The target is the GntR-family DNA-binding transcriptional regulator YhcF from Microbacteriaceae.

Target sequence: MLITVDPGARASLADQVAAQIRHAIARGEFRNGERLPSARELAAAVDVNMHTVLRAYAQLQDDGLIELRRGRGATVLRSGNASFDRLRSLVVELREQAETLGVPLDDLYAMIKGAR

Starting binder sequence: QINFSEDDYSDYSKYLYKKFREKFDLDGSVDDVLEKLGEFFDEDDEDFNSFKEYVKENPLDDVDEILKDLALFLWDAADDFDDILKEIFQ

Predicted complex (target, then binder):
């Protein structure tokens, strides 16, 4: 999982961390029940205060995407992943068809933006 | 009183938040709360010092949110702090 923060952005650091983890869950980067790094581990990796990460994890729990457990850290909930499972399957199929038809990725992105 | 799962952050952090509001005068300053809590931590406790730095970097326009963050910190770090939490909330 790669997370980067911009201290100069309008969104708070906690909001930025939470959004990037949410997007990683949406991209299917985590198995159901997979542990996220501890708040201390992630804070060291991203170079933010660990309490920023704890707040981000609390937001993700409030959204129903992860569960926080004492001594076990944060884990990705099946219900959080399931909402994205069908979307991920469709994206895989779309990319496979685009490759088969020789459609460049930039053209595929344009088709997605224009879809109704 | 209220029984909580020790593993459930949501229930236990809500409990700690309520106890903080009862124990500490929230019409005072969060600096006063942090000073009193500091009596229970070693001066070189890295996690608590990091929390104090976090609070200073995010000035307290929303005391309730900072107290929720404090409750979450103490729950997350509290394997070594269960006795401290008992002493705080006797």
């Amino acid at each position: 999982m790669l997370i980067t923060v911009d201290p100069g952005a309008r969104a708070s650091l906690a909001d930025q961390v939470a959004a990037q983890i949410r997007h990683a869950i949406a991209r299917g980067e985590f198995r159901n029940g997979e542990r996220l790094p501890s708040a201390r581990e992630l804070a060291a990796a991203v170079d933010v205060n660990m309490h920023t990460v704890l707040r981000a994890y609390a937001q993700l729990q409030d959204d129903g995407l992860i569960e926080l457990r004492r001594g076990r850290g944060a884990t990705v909930l099946r219900s959080g992943n399931a909402s994205f499972d069908r979307l991920r399957s469709l994206v895989v199929e779309l990319r496979e068809q685009a490759e088969t038809l020789g459609v460049p990725l930039d053209d595929l992105y344009a088709m997605i933006k224009g879809a109704r | 009183q209220i029984n909580f799962s020790e593993d459930d952050y949501s229930d236990y952090s809500k409990y700690l938040y309520k106890k903080f509001r009862e124990k500490f005068d929230l019409d005072g300053s969060v600096d006063d709360v942090l000073e009193k809590l500091g009596e229970f931590f070693d001066e070189d406790d890295e996690d608590f010092n990091s929390f104090k730095e976090y609070v200073k970097e995010n000035p307290l326009d929303d005391v309730d949110e900072i107290l929720k963050d404090l409750a979450l910190f103490l729950w997350d770090a509290a394997d070594d702090f269960d006795d401290i939490l008992k002493e705080i909330f006797q």

All structures and binding outcomes here are predictions from modeled interfaces, not measurements.

## Variant 1: Y9F, S50R, L72H

In the starting binder, Y9 rests against target L68, S50 hydrogen-bonds to target N49, and L72 lies against target L54. With all three replaced, predicted affinity is lower. No reliable binding pose emerges. Arginine may be repelled by nearby target R40, or histidine may suit the leucine contact poorly, but the effects cannot be separated.

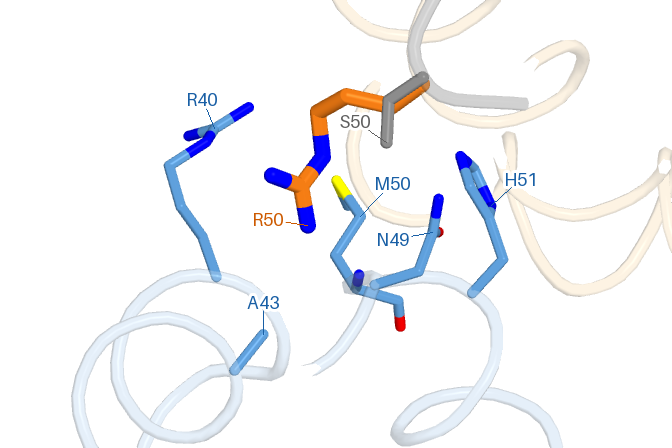
S50R, overlaid on the earlier pose near target R40, N49, M50 and H51, with the old side chain gray, the new one orange and target residues blue. Dashes in these pictures mark polar contacts in a single prediction; only those that persist from model to model count as bonds in the text.

## Variant 2: Y9F, F51H

Y9F removes the hydroxyl from the ring touching target L68. F51H replaces a residue that meets target H51 through both packing and a backbone hydrogen bond. The calculation disfavors the pair and cannot place the binder with confidence. A more polar ring at binder position 51 may weaken the packing, although that substitution is not tested alone.

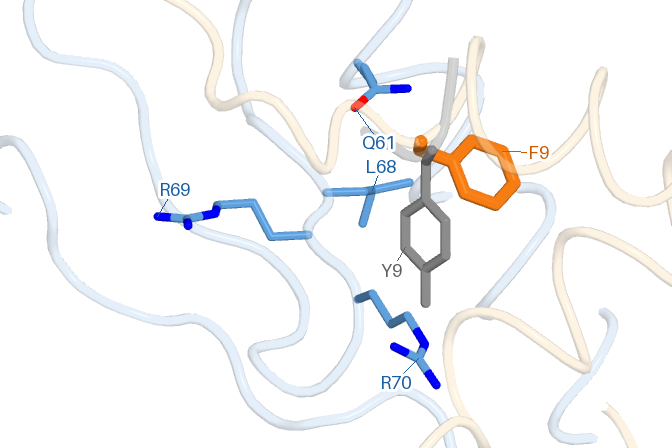
Y9F beside target Q61, L68, R69 and R70.

## Variant 3: D8N, S50D

Binder D8, in a loop, only grazes target R69, while S50 forms hydrogen bonds with target N49. Predicted affinity is essentially unchanged, and the starting design is kept. N8 makes no lasting contact, and D50 retains the backbone hydrogen bond to target N49, suggesting that the serine hydroxyl is dispensable.

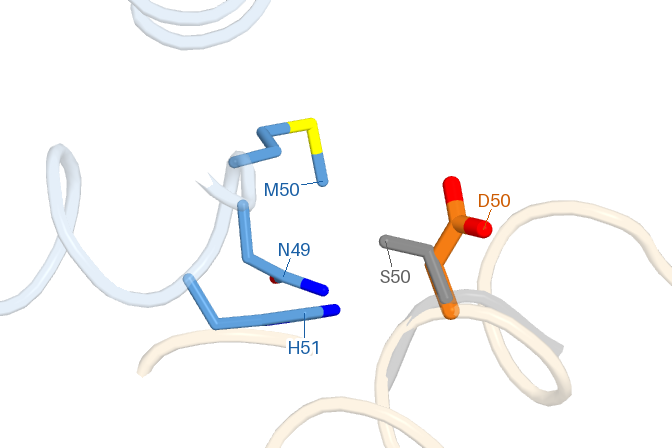
S50D beside target N49, M50 and H51.

## Variant 4: W75E, D76W, D79W

On binder helix 4, W75 lies along target R69 and R70, and D76 touches target L54. D79, on helix 5, has no persistent contact. Together the substitutions are expected to hurt, and the complex has no dependable pose. Glutamate could complement the arginines in charge but lacks tryptophan's broad surface, and the added tryptophans may crowd the interface.

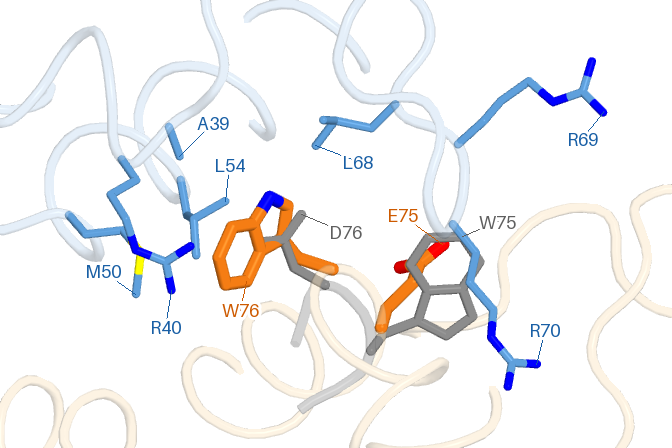
D76W and W75E near target L54, L68, R69 and R70.

## Variant 5: F4P

Binder F4 sits in the N-terminal loop without a stable hold on the target. The calculation is indifferent to proline here, so the starting design stays. P4 also makes no lasting contact, which probably explains the tolerance in this pose.

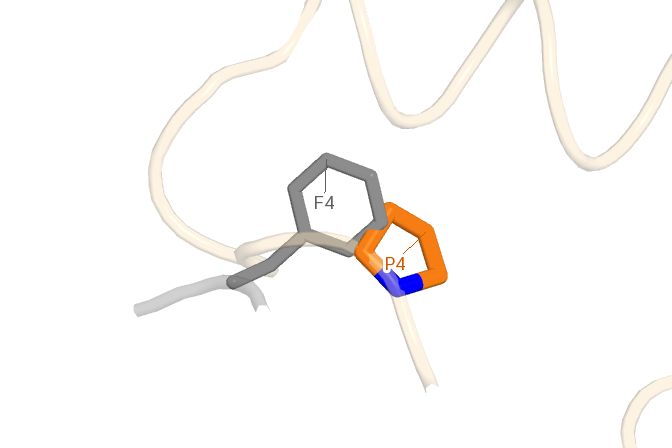
F4P, with no target residue close enough to be drawn.

## Variant 6: D7W

Binder D7, in the same loop, brushes target L68, R69 and R70. With tryptophan, predicted affinity is much higher, and this variant becomes the best design so far.

W7 itself has no consistent contact with the target. The gains appear elsewhere: binder Y54 now touches target T52 and hydrogen-bonds to target R55, and binder D61 forms a salt bridge with that arginine. The effect therefore seems indirect, perhaps a change in loop conformation that reseats the binder.

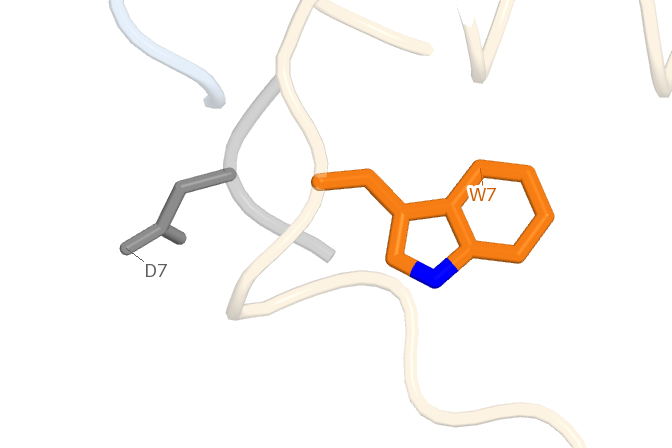
D7W, with the old binder overlaid on the new pose and no target residue close enough to be drawn.

## Variant 7: F4E, D61G

In the D7W design, binder F4 rests on target R70, and the loop residue D61 pairs with target R55. Replacing both is strongly disfavored by the calculation.

E4 only skims target R70, and G61 loses the salt bridge. Binder L72 leaves target A58, and binder W75 gives up hydrogen bonds to target L68 and G71. New contacts, from binder Y9 to target A58 and from binder W75 to target R70, apparently do not compensate. Either substitution could drive this rearrangement.

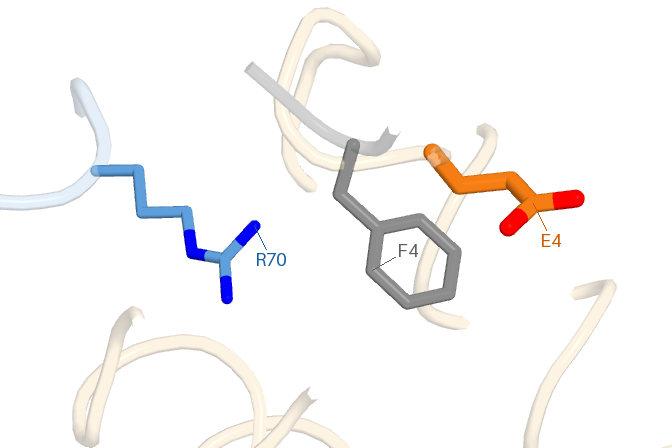
F4E beside target R70.

## Variant 8: F73N, A78F

Binder F73, on helix 4, presses against target H51, and A78, in the following loop, makes a backbone hydrogen bond to target R70. Predicted affinity falls sharply, and no credible pose remains. Asparagine removes nonpolar surface from the histidine contact, while phenylalanine may be too large for the loop. Either or both may be responsible.

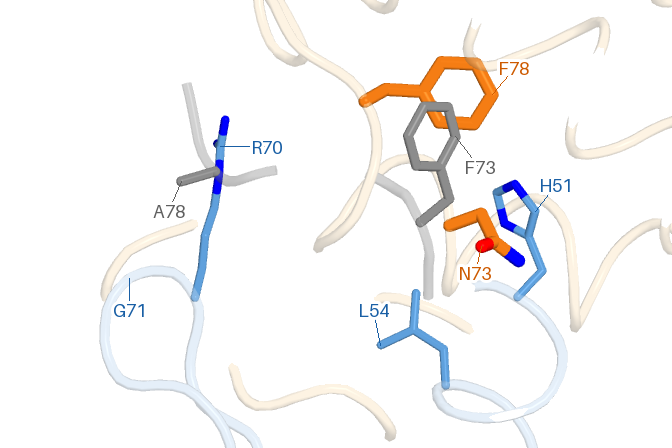
F73N and A78F near target H51, L54, R70 and G71.

## Variant 9: F51L

Binder F51, on helix 3, contacts target H51 through packing and a backbone hydrogen bond. Leucine in its place is expected to hurt considerably.

L51 keeps both interactions, but binder D47 loses its backbone hydrogen bond to target H51, and binder D61 loses its salt bridge to target R55. Binder L72 gains contact with target R55, and binder D79 pairs with target R70. The smaller side chain may shift the helices unfavorably among these particular neighbors.

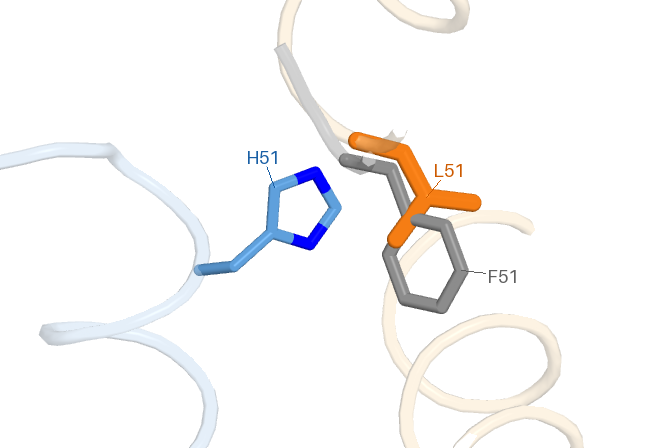
F51L beside target H51.

## Variant 10: F51L, Y54F, F73M

All three binder positions touch target H51. Y54 also lies against target N49 and T52 and hydrogen-bonds to target R55. The calculation favors the combination over the D7W design, and it is carried forward as the best design so far.

L51 and M73 maintain contact with target H51, while F54 trades the hydrogen bond for packing against target R55. Binder D79 gains a salt bridge to target R70, but it also did so in variant 9, so that alone cannot explain the result. Since F51L by itself is strongly disfavored, Y54F, F73M or both evidently offset it, perhaps by repacking the cluster around the histidine.

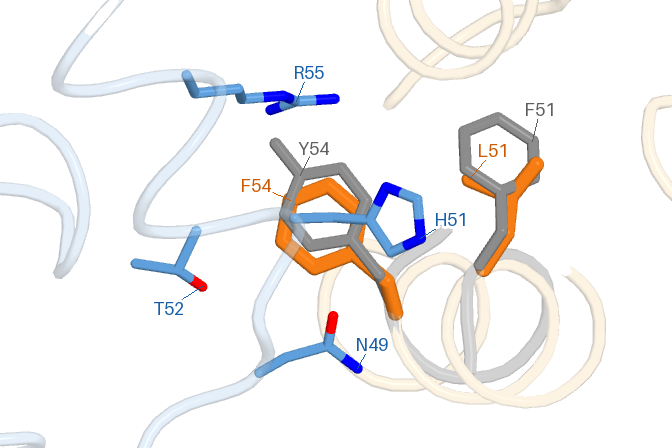
Y54F and F51L near target N49, H51, T52 and R55.

## Variant 11: E6S, W7D

Neither binder E6 nor W7 holds a lasting contact with the target, and W7D restores the starting residue. Predicted affinity is much lower.

S6 grazes target R70 and D7 stays unengaged, while binder F4 and D79 both lose their interactions with that arginine. E6S may contribute, but the result agrees with variant 6 in suggesting that W7 supports contacts made by other residues.

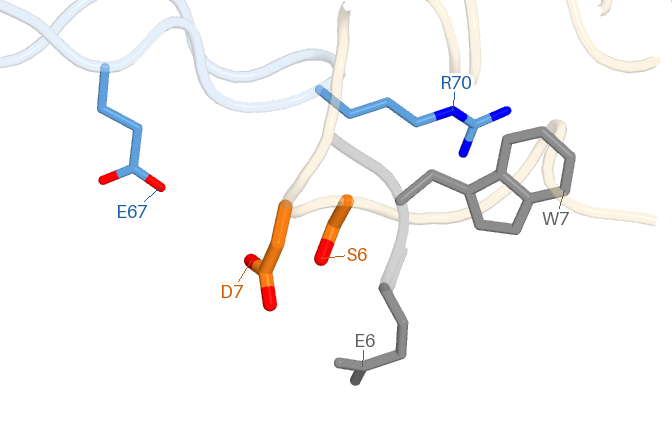
W7D and E6S near target E67 and R70, with the old binder overlaid on the new pose.

## Variant 12: E57R, D79S

Binder E57, on helix 3, is in marginal contact with target N49, and D79 forms a salt bridge with target R70. The pair is disfavored by the calculation. R57 finds no stable partner, S79 only brushes target R70, and binder A78 loses its backbone hydrogen bond there. A looser grip on this arginine is a plausible cause, though the added positive charge may also matter.

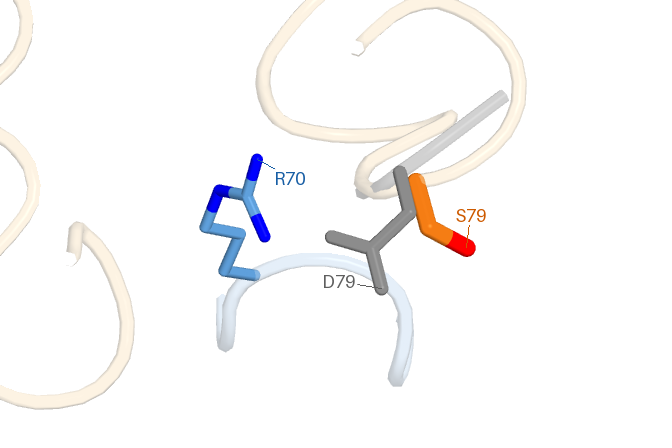
D79S beside target R70.

## Variant 13: L72M, D79E

Binder L72 sits against target L54 and A58, and D79 pairs with target R70. These conservative substitutions are together expected to hurt.

M72 keeps its contacts and also reaches target L68, and binder S50 gains contact with target M50. E79, however, forms no salt bridge despite keeping the charge. The shorter aspartate may place its carboxylate better, although a cost from methionine cannot be excluded.

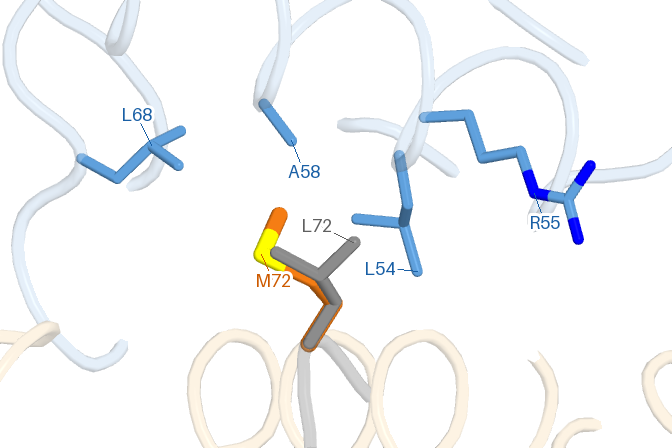
L72M near target L54, R55, A58 and L68.

## Variant 14: Y9F, A78G

Binder Y9, on helix 1, now only skims target Q61, while A78 both touches target R70 and makes a backbone hydrogen bond to it. Predicted affinity is higher, and both substitutions join the best design so far.

F9 remains peripheral, and G78 keeps the hydrogen bond without the packing. The contacts do not explain the gain, though glycine may ease the turn between helices 4 and 5. The result also suggests that Y9F need not have caused the losses in variants 1 and 2.

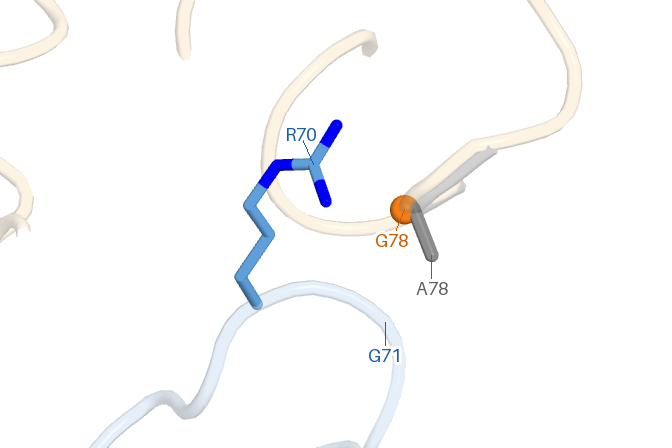
A78G beside target R70 and G71.

## Variant 15: W75F

Binder W75 covers target L68, R69 and R70, hydrogen-bonds to the backbone of target L68, and shares a main-chain hydrogen bond with target G71. Phenylalanine is expected to make little difference, and tryptophan is retained. F75 loses only the bond to target L68, so aromatic packing appears to matter more than the indole NH.

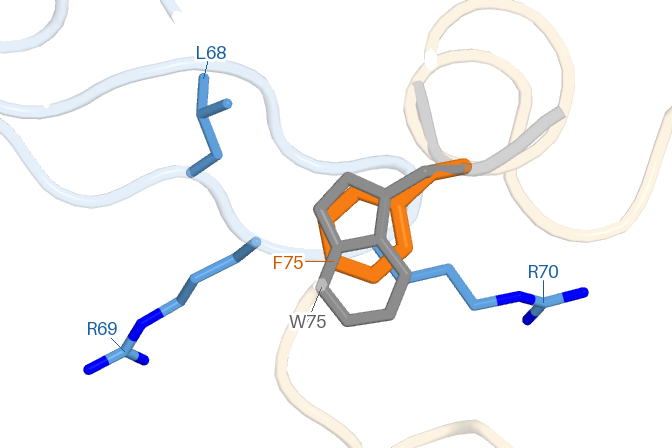
W75F beside target L68, R69 and R70.

## Variant 16: F54E, E57S, G78Y

Binder F54 spans target N49, H51, T52 and R55. E57 grazes target N49, and G78 makes a backbone hydrogen bond to target R70. The calculation strongly disfavors this variant and finds no trustworthy pose. Losing the central ring is a likely cause, but tyrosine may also crowd the loop, as phenylalanine may have in variant 8.

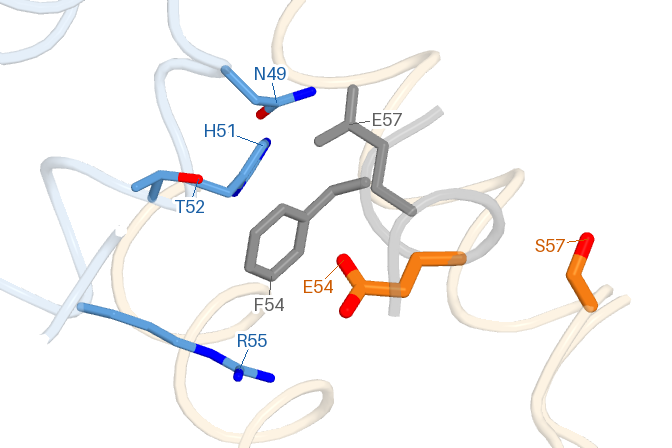
F54E and E57S, overlaid on the earlier pose near target N49, H51, T52 and R55.

## Variant 17: F54T, E65P, D79G

Binder F54 lies across the patch around target H51, E65 on helix 4 only brushes target R55, and D79 pairs with target R70. Predicted affinity drops steeply, and the binder's placement becomes uncertain. Threonine covers less surface, proline can disrupt a helix, and glycine cannot form a salt bridge, so each substitution could contribute.

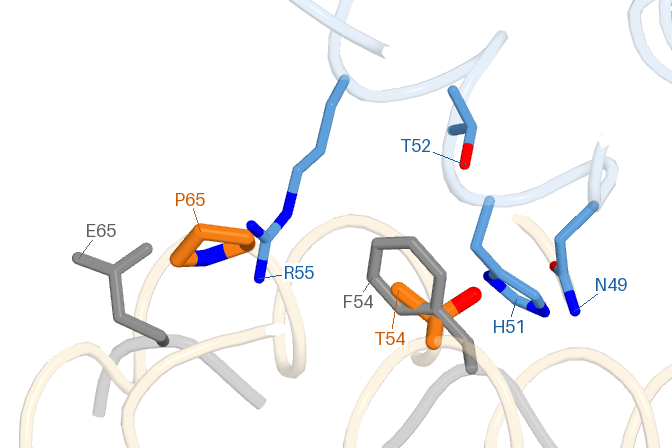
F54T and E65P, overlaid on the earlier pose near target N49, H51, T52 and R55.

## Variant 18: S50D, W75F

Binder S50 hydrogen-bonds to target N49 and touches target M50, while W75 lies along target L68 to G71. The calculation has no clear preference, and neither substitution is adopted.

D50 keeps the backbone hydrogen bond and gains a salt bridge to target R40, but loses the other serine contacts. F75 again lacks the hydrogen bond to target L68, and binder Y12 now touches target R70. These gains and losses may roughly cancel.

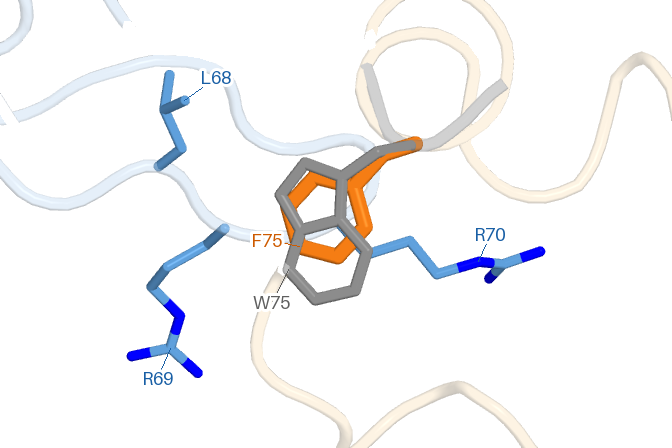
W75F near target L68, R69 and R70.

## Final design

The best design overall is variant 14, which carries D7W, Y9F, F51L, Y54F, F73M and A78G. Its predicted affinity is much higher than that of the starting binder, and its interface is modeled with confidence.

Final sequence: QINFSEWDFSDYSKYLYKKFREKFDLDGSVDDVLEKLGEFFDEDDEDFNSLKEFVKENPLDDVDEILKDLALMLWDAGDDFDDILKEIFQ

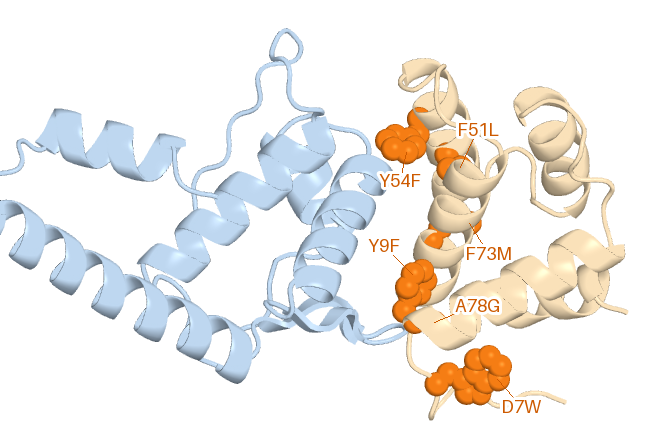
The whole final complex, with the target pale blue, the binder pale orange and the side chains that differ from the start as orange spheres.

## What the target wants from a binder

The predictions favor a nonpolar cluster around target H51, formed by binder L51, F54 and M73. These positions are best treated as a set, because leucine at 51 is favored only in that combination. Beside them, binder L72 covers target L54 and A58, and an aromatic residue at 75, either tryptophan or phenylalanine, lies along target L68 to R70.

Around this core, the favored design meets the target's arginines with aspartates: binder D47 with target R40, binder D61 and D69 with target R55, and binder D79 and D82 with target R70. Binder F4 and the backbone of G78 also engage target R70, and serine or aspartate at binder position 50 holds target N49. Tryptophan at binder position 7 gives the largest predicted gain, apparently indirectly.

The predictions argue against polar replacements at binder positions 51, 54, 72, 73 and 75, bulky rings at 78, arginine at 50, and loss of the aspartates at 61 or 79. These cautions come from combined substitutions, so the cost of each alone is uncertain.